# A nanobody against TsaE

The target is the bacterial tRNA threonylcarbamoyladenosine biosynthesis protein TsaE.

Target sequence: MGALESLNLHLRGADATRTLGERIAALLSPGDFVGLSGDLGAGKTTLVRSICEALGVPRERIASPTFAIVHPYEGGRLPVWHADLYRLGDEDELFETGFFELRESGGVLLVEWIERIPAAAPEEWLHVELRHVDEESREARIRGHGARGEALVRALRRPA

Starting nanobody, numbered sequentially along the chain: QVQLAESGGGLVQAGGSLRLSCAASGRTSSLAIMGWFRQAPGKERDFVAGILLKMGLTYYADSVKGRFTITRDNYKNTLYLQMDSLKPEDTAVYYCKGLLRLGGPGDFADVWGQGTLVTVSS

In silico complex, binder last:
Amino acid sequence: MGALESLNLHLRGADATRTLGERIAALLSPGDFVGLSGDLGAGKTTLVRSICEALGVPRERIASPTFAIVHPYEGGRLPVWHADLYRLGDEDELFETGFFELRESGGVLLVEWIERIPAAAPEEWLHVELRHVDEESREARIRGHGARGEALVRALRRPA
Amino acid sequence: QVQLAESGGGLVQAGGSLRLSCAASGRTSSLAIMGWFRQAPGKERDFVAGILLKMGLTYYADSVKGRFTITRDNYKNTLYLQMDSLKPEDTAVYYCKGLLRLGGPGDFADVWGQGTLVTVSS
């Protein structure tokens, strides 16, 4: 039985989160799932924005109104479904949103507050845990689940 | 228990338009996603466009954005693909696909139509 692949990064300076987002975006394929965890202000939304911009999603689309739980982002090289689970109570509420159908669409899911509903994650996914350190820095703990998730972590370990 | 039947294929000159139809019958309330795929001779079946039926959200392959539009007629259980500015590389057999809910989270199955041929001549 193999251990989870993991990578710990110290994100220092204004551009470090953007650079991580660019690296992740370069590796994404249809159907990939990126789950983000961490407290409010830890940088989850900033990382999602960076990934979407690196995929070529027009910036104006990323700032869509927030009444829906899931935001579709088109215009980049892959369809992106951005979900925020913060206000959901449980798996039954998530099911009613149509979330599990999104996992079958072939787009990329970027899911904030994944720890709120662990059942939202598939068998194969990338988990990015962000933690606030100070005003200039964050830590990212990145773990791969399943063969695809582990392959993503291995690719992220390698220098550009 | 769900059947999909495509129609509307044919021969068209480059720059022209066609509209494909996919009529769904049977237990259509179980459909979660409908979409279009295409297969050119000697190639793999490629995604073209899809719609998530519950959310009403549409999405497209990069190669057809701005030229193709997927729509749905709620009254007739029919999915449409409007294809404009057609190019010879759009020549393919076009397949309608449905994703069926089987009863629980993550429990889905595919259903496919028989396909309709689109030929775009230069």

All structures and binding outcomes here are computed predictions, and none has been measured.

## 1. K54R + F108V

The predicted verdict on K54R + F108V is a greatly impaired binder. In the starting design, CDR2 residue K54 forms a salt bridge and a backbone hydrogen bond with target E96, while F108 in CDR3 lies against target F100, E101 and E104. The mutant has no reliable modelled pose. Arginine keeps the charge whereas valine gives up a broad ring, but the effects cannot be separated. The starting design remains the incumbent.

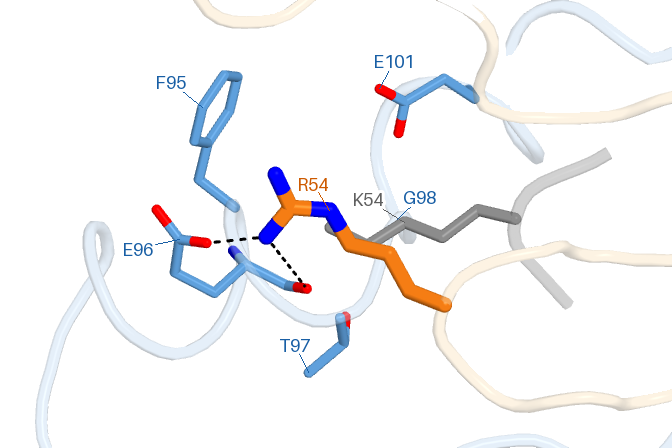
K54R near target E96 and E101, with the old side chain gray, the new one orange and target residues blue. Dashes in these pictures mark polar contacts in a single prediction; the discussion ignores those that don't recur across predictions.

## 2. L99N + G106Y

With L99N + G106Y, the predicted affinity rises. Both swaps are in CDR3. Binder L99 only rests against target E104, whereas asparagine hydrogen-bonds to it, a natural pairing of amide and carboxylate. Binder G106 grazes target F100; tyrosine lies against F100, R103 and P122 and hydrogen-bonds to the A120 backbone.

Elsewhere, binder K65 gains a salt bridge with target E74 but nears the like-charged R61. Binder K54 loses its backbone bond, and I33 and Y59 lose some packing. Both swaps enter the incumbent, with the credit undivided.

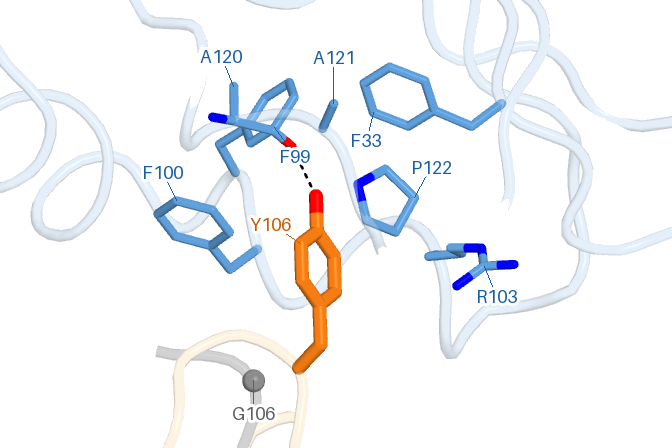
G106Y beside target F100, R103, A120 and P122.

## 3. M55A + Y106G

The sequence containing M55A + Y106G is predicted to bind far more loosely. In the incumbent, CDR2 residue M55 reaches target V70, G98 and L102, and Y106 covers the patch around target F100. Both swaps strip away nonpolar surface, and no convincing complex emerges. Either could be responsible, and neither is kept.

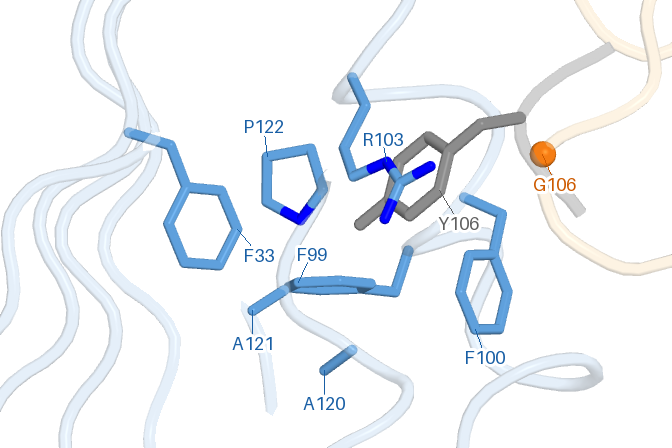
Y106G near target F100, R103 and P122.

## 4. N99R + P105W

The binding outlook for N99R + P105W is strongly negative. Binder N99 hydrogen-bonds to target E104, and P105 in CDR3 sits against target F100. Arginine could in principle pair with the glutamate, but both replacements are much larger, and losing proline frees the loop backbone. With the mutant's pose uncertain, crowding and loop distortion are only possibilities. The incumbent stands.

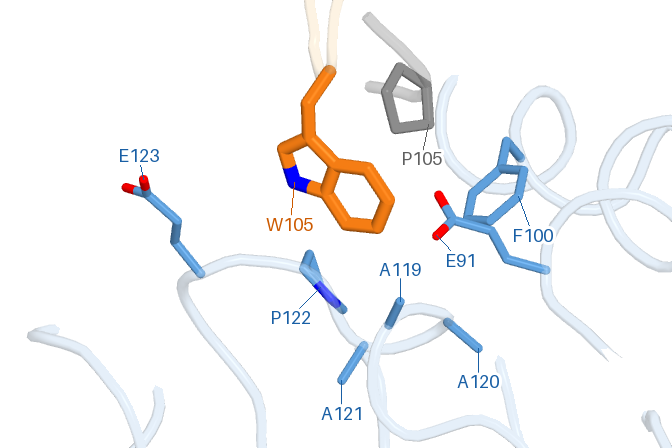
P105W laid onto the incumbent's pose, near target E91, F100 and P122.

## 5. K54R + L57F

For K54R + L57F, the computed verdict is an improved binder. The incumbent's K54 only skims target residues 95 to 98 and E101. Arginine, with its longer reach and broad charged tip, hydrogen-bonds to the F95 backbone, rests on G98 and forms a salt bridge with E101.

Also in CDR2, F57 keeps leucine's contacts with target P72 and W81 and adds V70, as suits a larger ring on a nonpolar strand surface. Binder K65 no longer lies close to target R61. Both swaps are carried forward. Arginine's acceptability here casts suspicion on F108V in mutant 1.

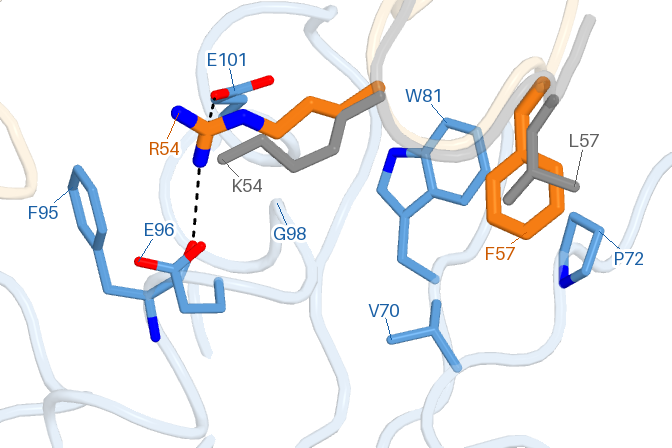
K54R + L57F with target V70, P72, W81, F95, G98 and E101.

## 6. R54H + P105L

With R54H + P105L, the modelled affinity falls steeply. Histidine is shorter than binder R54 and mostly neutral, so it is unlikely to preserve the salt bridge with target E101. Leucine stays nonpolar but lacks the backbone constraint of binder P105, which touches target F100. The mutant cannot be placed with confidence, leaving the cause unresolved and the incumbent unchanged.

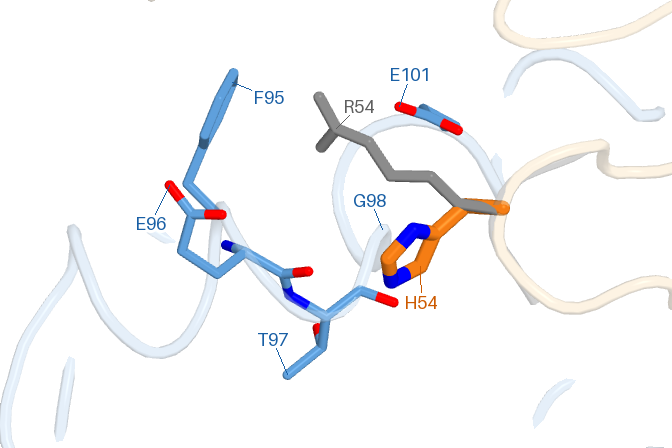
R54H overlaid on the incumbent's pose beside target F95, G98 and E101.

## 7. L52S

The sequence containing L52S is expected to bind much more loosely. CDR2 residue L52 nestles against target W81, E101 and L102, while serine makes only glancing contact with L102. This single swap suggests that nonpolar bulk here is central to the interface, since a small hydroxyl side chain leaves the tryptophan and leucine poorly covered. The incumbent keeps L52.

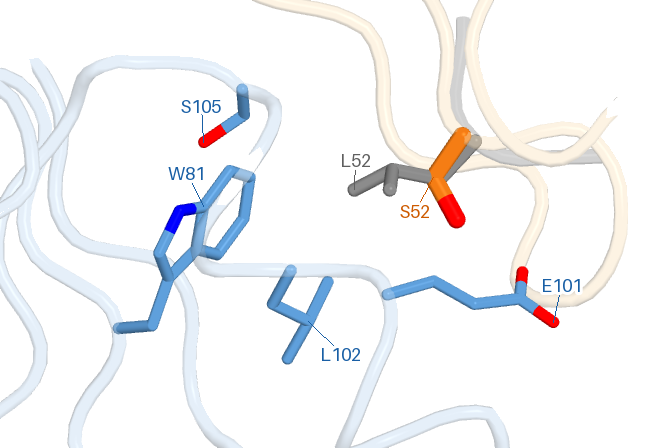
L52S among target W81, E101, L102 and S105.

## 8. L52R

For L52R, the binding outlook is very unfavorable, and the model settles on no dependable pose. Arginine offers bulk and a possible partner for target E101, but it would also push a charge against target W81 and L102. Taken with serine, it implies that the site needs both the right size and a hydrophobic surface. Leucine stays.

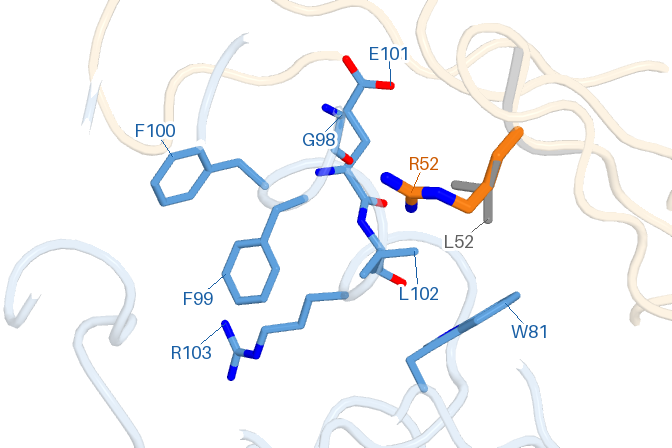
L52R superimposed on the incumbent's pose, near target W81, E101 and L102.

## 9. A32D

The A32D mutant is judged, by prediction, a severely impaired binder. A32 in CDR1 touches target E101, so aspartate would bring carboxylate up to carboxylate in a space that a methyl group occupies. No trustworthy pose shows the result, but repulsion and crowding are plausible explanations. The swap is dropped.

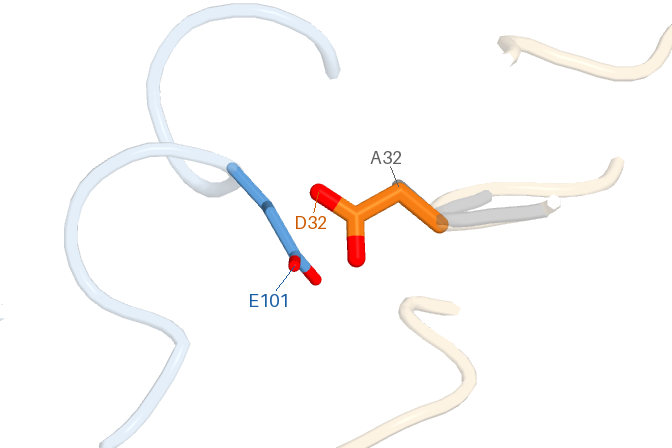
A32D placed in the incumbent's pose next to target E101.

## 10. F108Q

With F108Q, the computed affinity drops sharply. The incumbent's F108 lies along target E101 and E104. Glutamine might seem a good partner for these acids, yet the mutant finds no well-defined binding mode. The ring probably matters as a flat cover for the glutamates' carbon chains or as a support for CDR3, which would also fit the result with valine. F108 is retained.

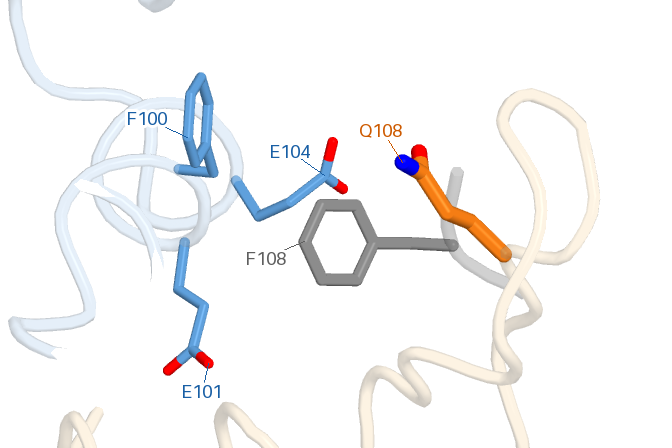
F108Q mapped onto the incumbent's pose with target F100, E101 and E104.

## 11. F57Y + F108P

The sequence containing F57Y + F108P is predicted to bind far less tightly. Tyrosine adds a hydroxyl where binder F57 meets target V70, P72 and W81. Proline removes the binder's ring from target E101 and E104 and restricts the CDR3 backbone. The pose is unresolved, and since losing F108 can be costly by itself, little is learned about tyrosine. The incumbent holds.

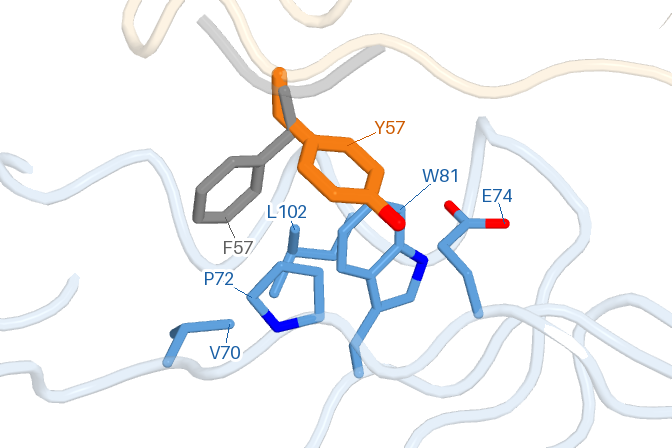
F57Y laid over the incumbent's pose near target V70, P72 and W81.

## 12. Y106G

The binding outlook for Y106G is likely positive. The binder gives up tyrosine's contacts with target R103 and P122 and its bond to the A120 backbone, and glycine only brushes F100. The gains appear in CDR2: F57 reaches target L102, and Y59 regains P79 and hydrogen-bonds to the S105 backbone. Meanwhile, binder R54 loses target G98, and M55 loses V70 and T97.

The local contacts do not explain the improvement; perhaps glycine lets the whole nanobody seat differently. This mutant becomes the incumbent. Although the backgrounds differ, it points to M55A as the liability in mutant 3 and L99N as the useful swap in mutant 2.

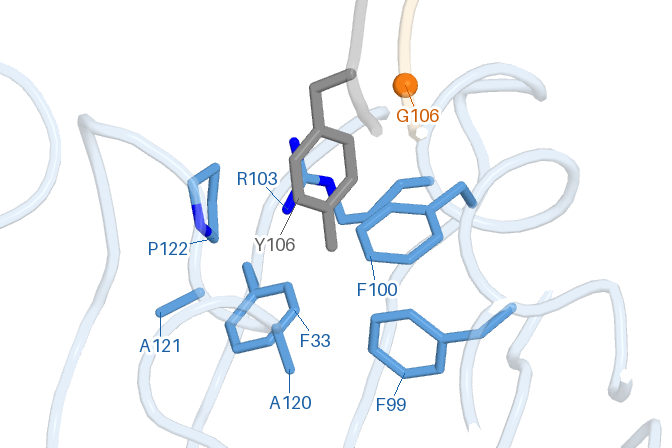
Y106G with target F100, R103, A120 and P122.

## 13. A32P + Y59H

The predicted verdict on A32P + Y59H is a much weaker binder. Proline alters the CDR1 backbone where A32 meets target E101. Histidine shortens binder Y59, which spans target P79, W81 and S105, and removes its hydroxyl. Either change could explain why no credible pose is found, and neither is adopted.

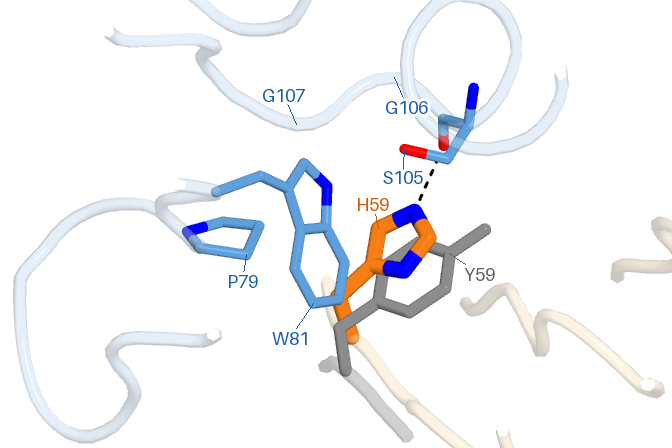
Y59H beside target P79, W81 and S105.

## 14. F57Y + Y59V

With F57Y + Y59V, the expected affinity falls a long way. Binder F57 and Y59 both touch target W81, with F57 also meeting P72 and L102. The swaps make one ring more polar and replace the other with a short branch unlikely to reach the target's S105 backbone. The mutant's placement is uncertain, so blame cannot be divided. The incumbent is unchanged.

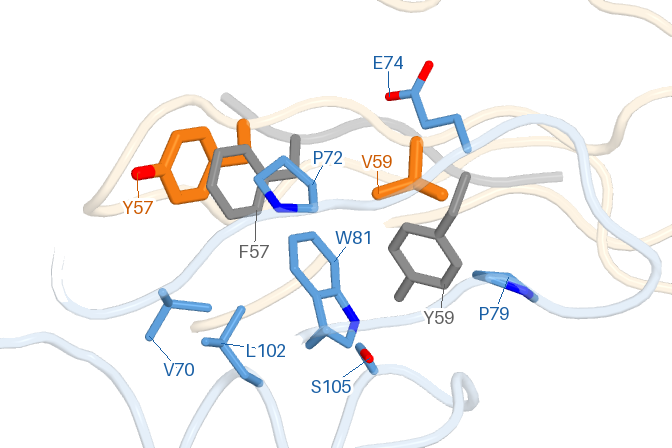
F57Y + Y59V near target P72, P79, W81, L102 and S105.

## 15. Y59W + R101Y

The sequence containing Y59W + R101Y binds far more loosely in the prediction. Tryptophan keeps an aromatic ring at binder position 59 but changes its shape and hydrogen-bonding geometry beside target S105. Tyrosine removes the charge with which CDR3 residue R101 pairs with target E101. No reliable complex distinguishes these effects, and both swaps are discarded.

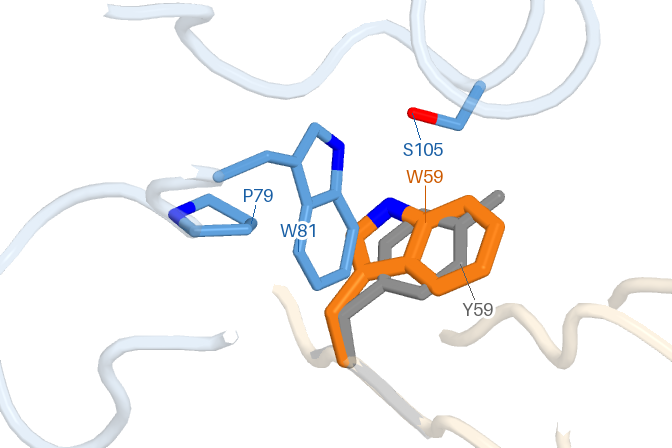
Y59W set into the incumbent's pose with target P79, W81 and S105.

## What TsaE wants from a binder

The best design is mutant 12, which differs from the start by K54R + L57F + L99N. It has a confidently modelled interface and is predicted to bind far better than the starting nanobody.

Final sequence: QVQLAESGGGLVQAGGSLRLSCAASGRTSSLAIMGWFRQAPGKERDFVAGILLRMGFTYYADSVKGRFTITRDNYKNTLYLQMDSLKPEDTAVYYCKGNLRLGGPGDFADVWGQGTLVTVSS

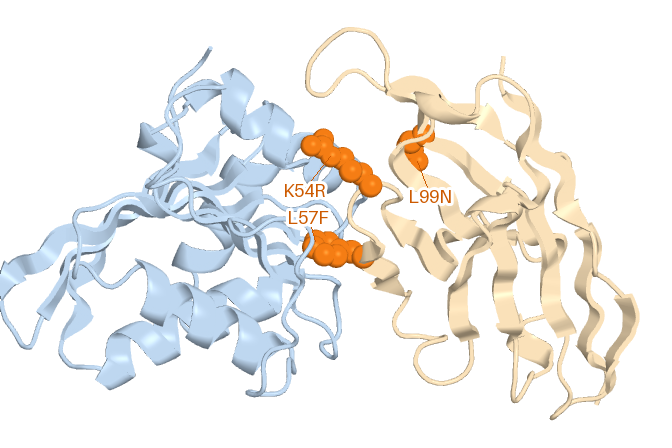
The final complex, with the target pale blue, the binder pale orange and side chains that differ from the start as orange spheres.

The predictions favor a hydrophobic CDR2 face over target P72, W81 and L102. Binder L52 has the clearest support, as both serine and arginine fare very badly. Around it, M55 covers target G98 and L102, F57 adds an aromatic surface, and Y59 combines packing with a bond to the target's S105 backbone. The evidence for these neighbors comes from paired swaps and is less certain.

Along the target's acidic helical surface, the models favor a small, uncharged A32 and a positive R101 facing target E101, with N99 donating a hydrogen bond to target E104. Binder R54 also suits this region, though its partners shift, and in the final model it bonds to the target's E96 backbone. Binder F108 supplies a ring over target F100, E101 and E104, while P105 rests against target E91, F95 and F100. Glycine is preferred to tyrosine at binder position 106.

The predictions argue against polar or charged replacements for binder L52, an acid at position 32 and loss of the ring at 108. They also discourage adding bulk at 106 merely because it makes more contacts.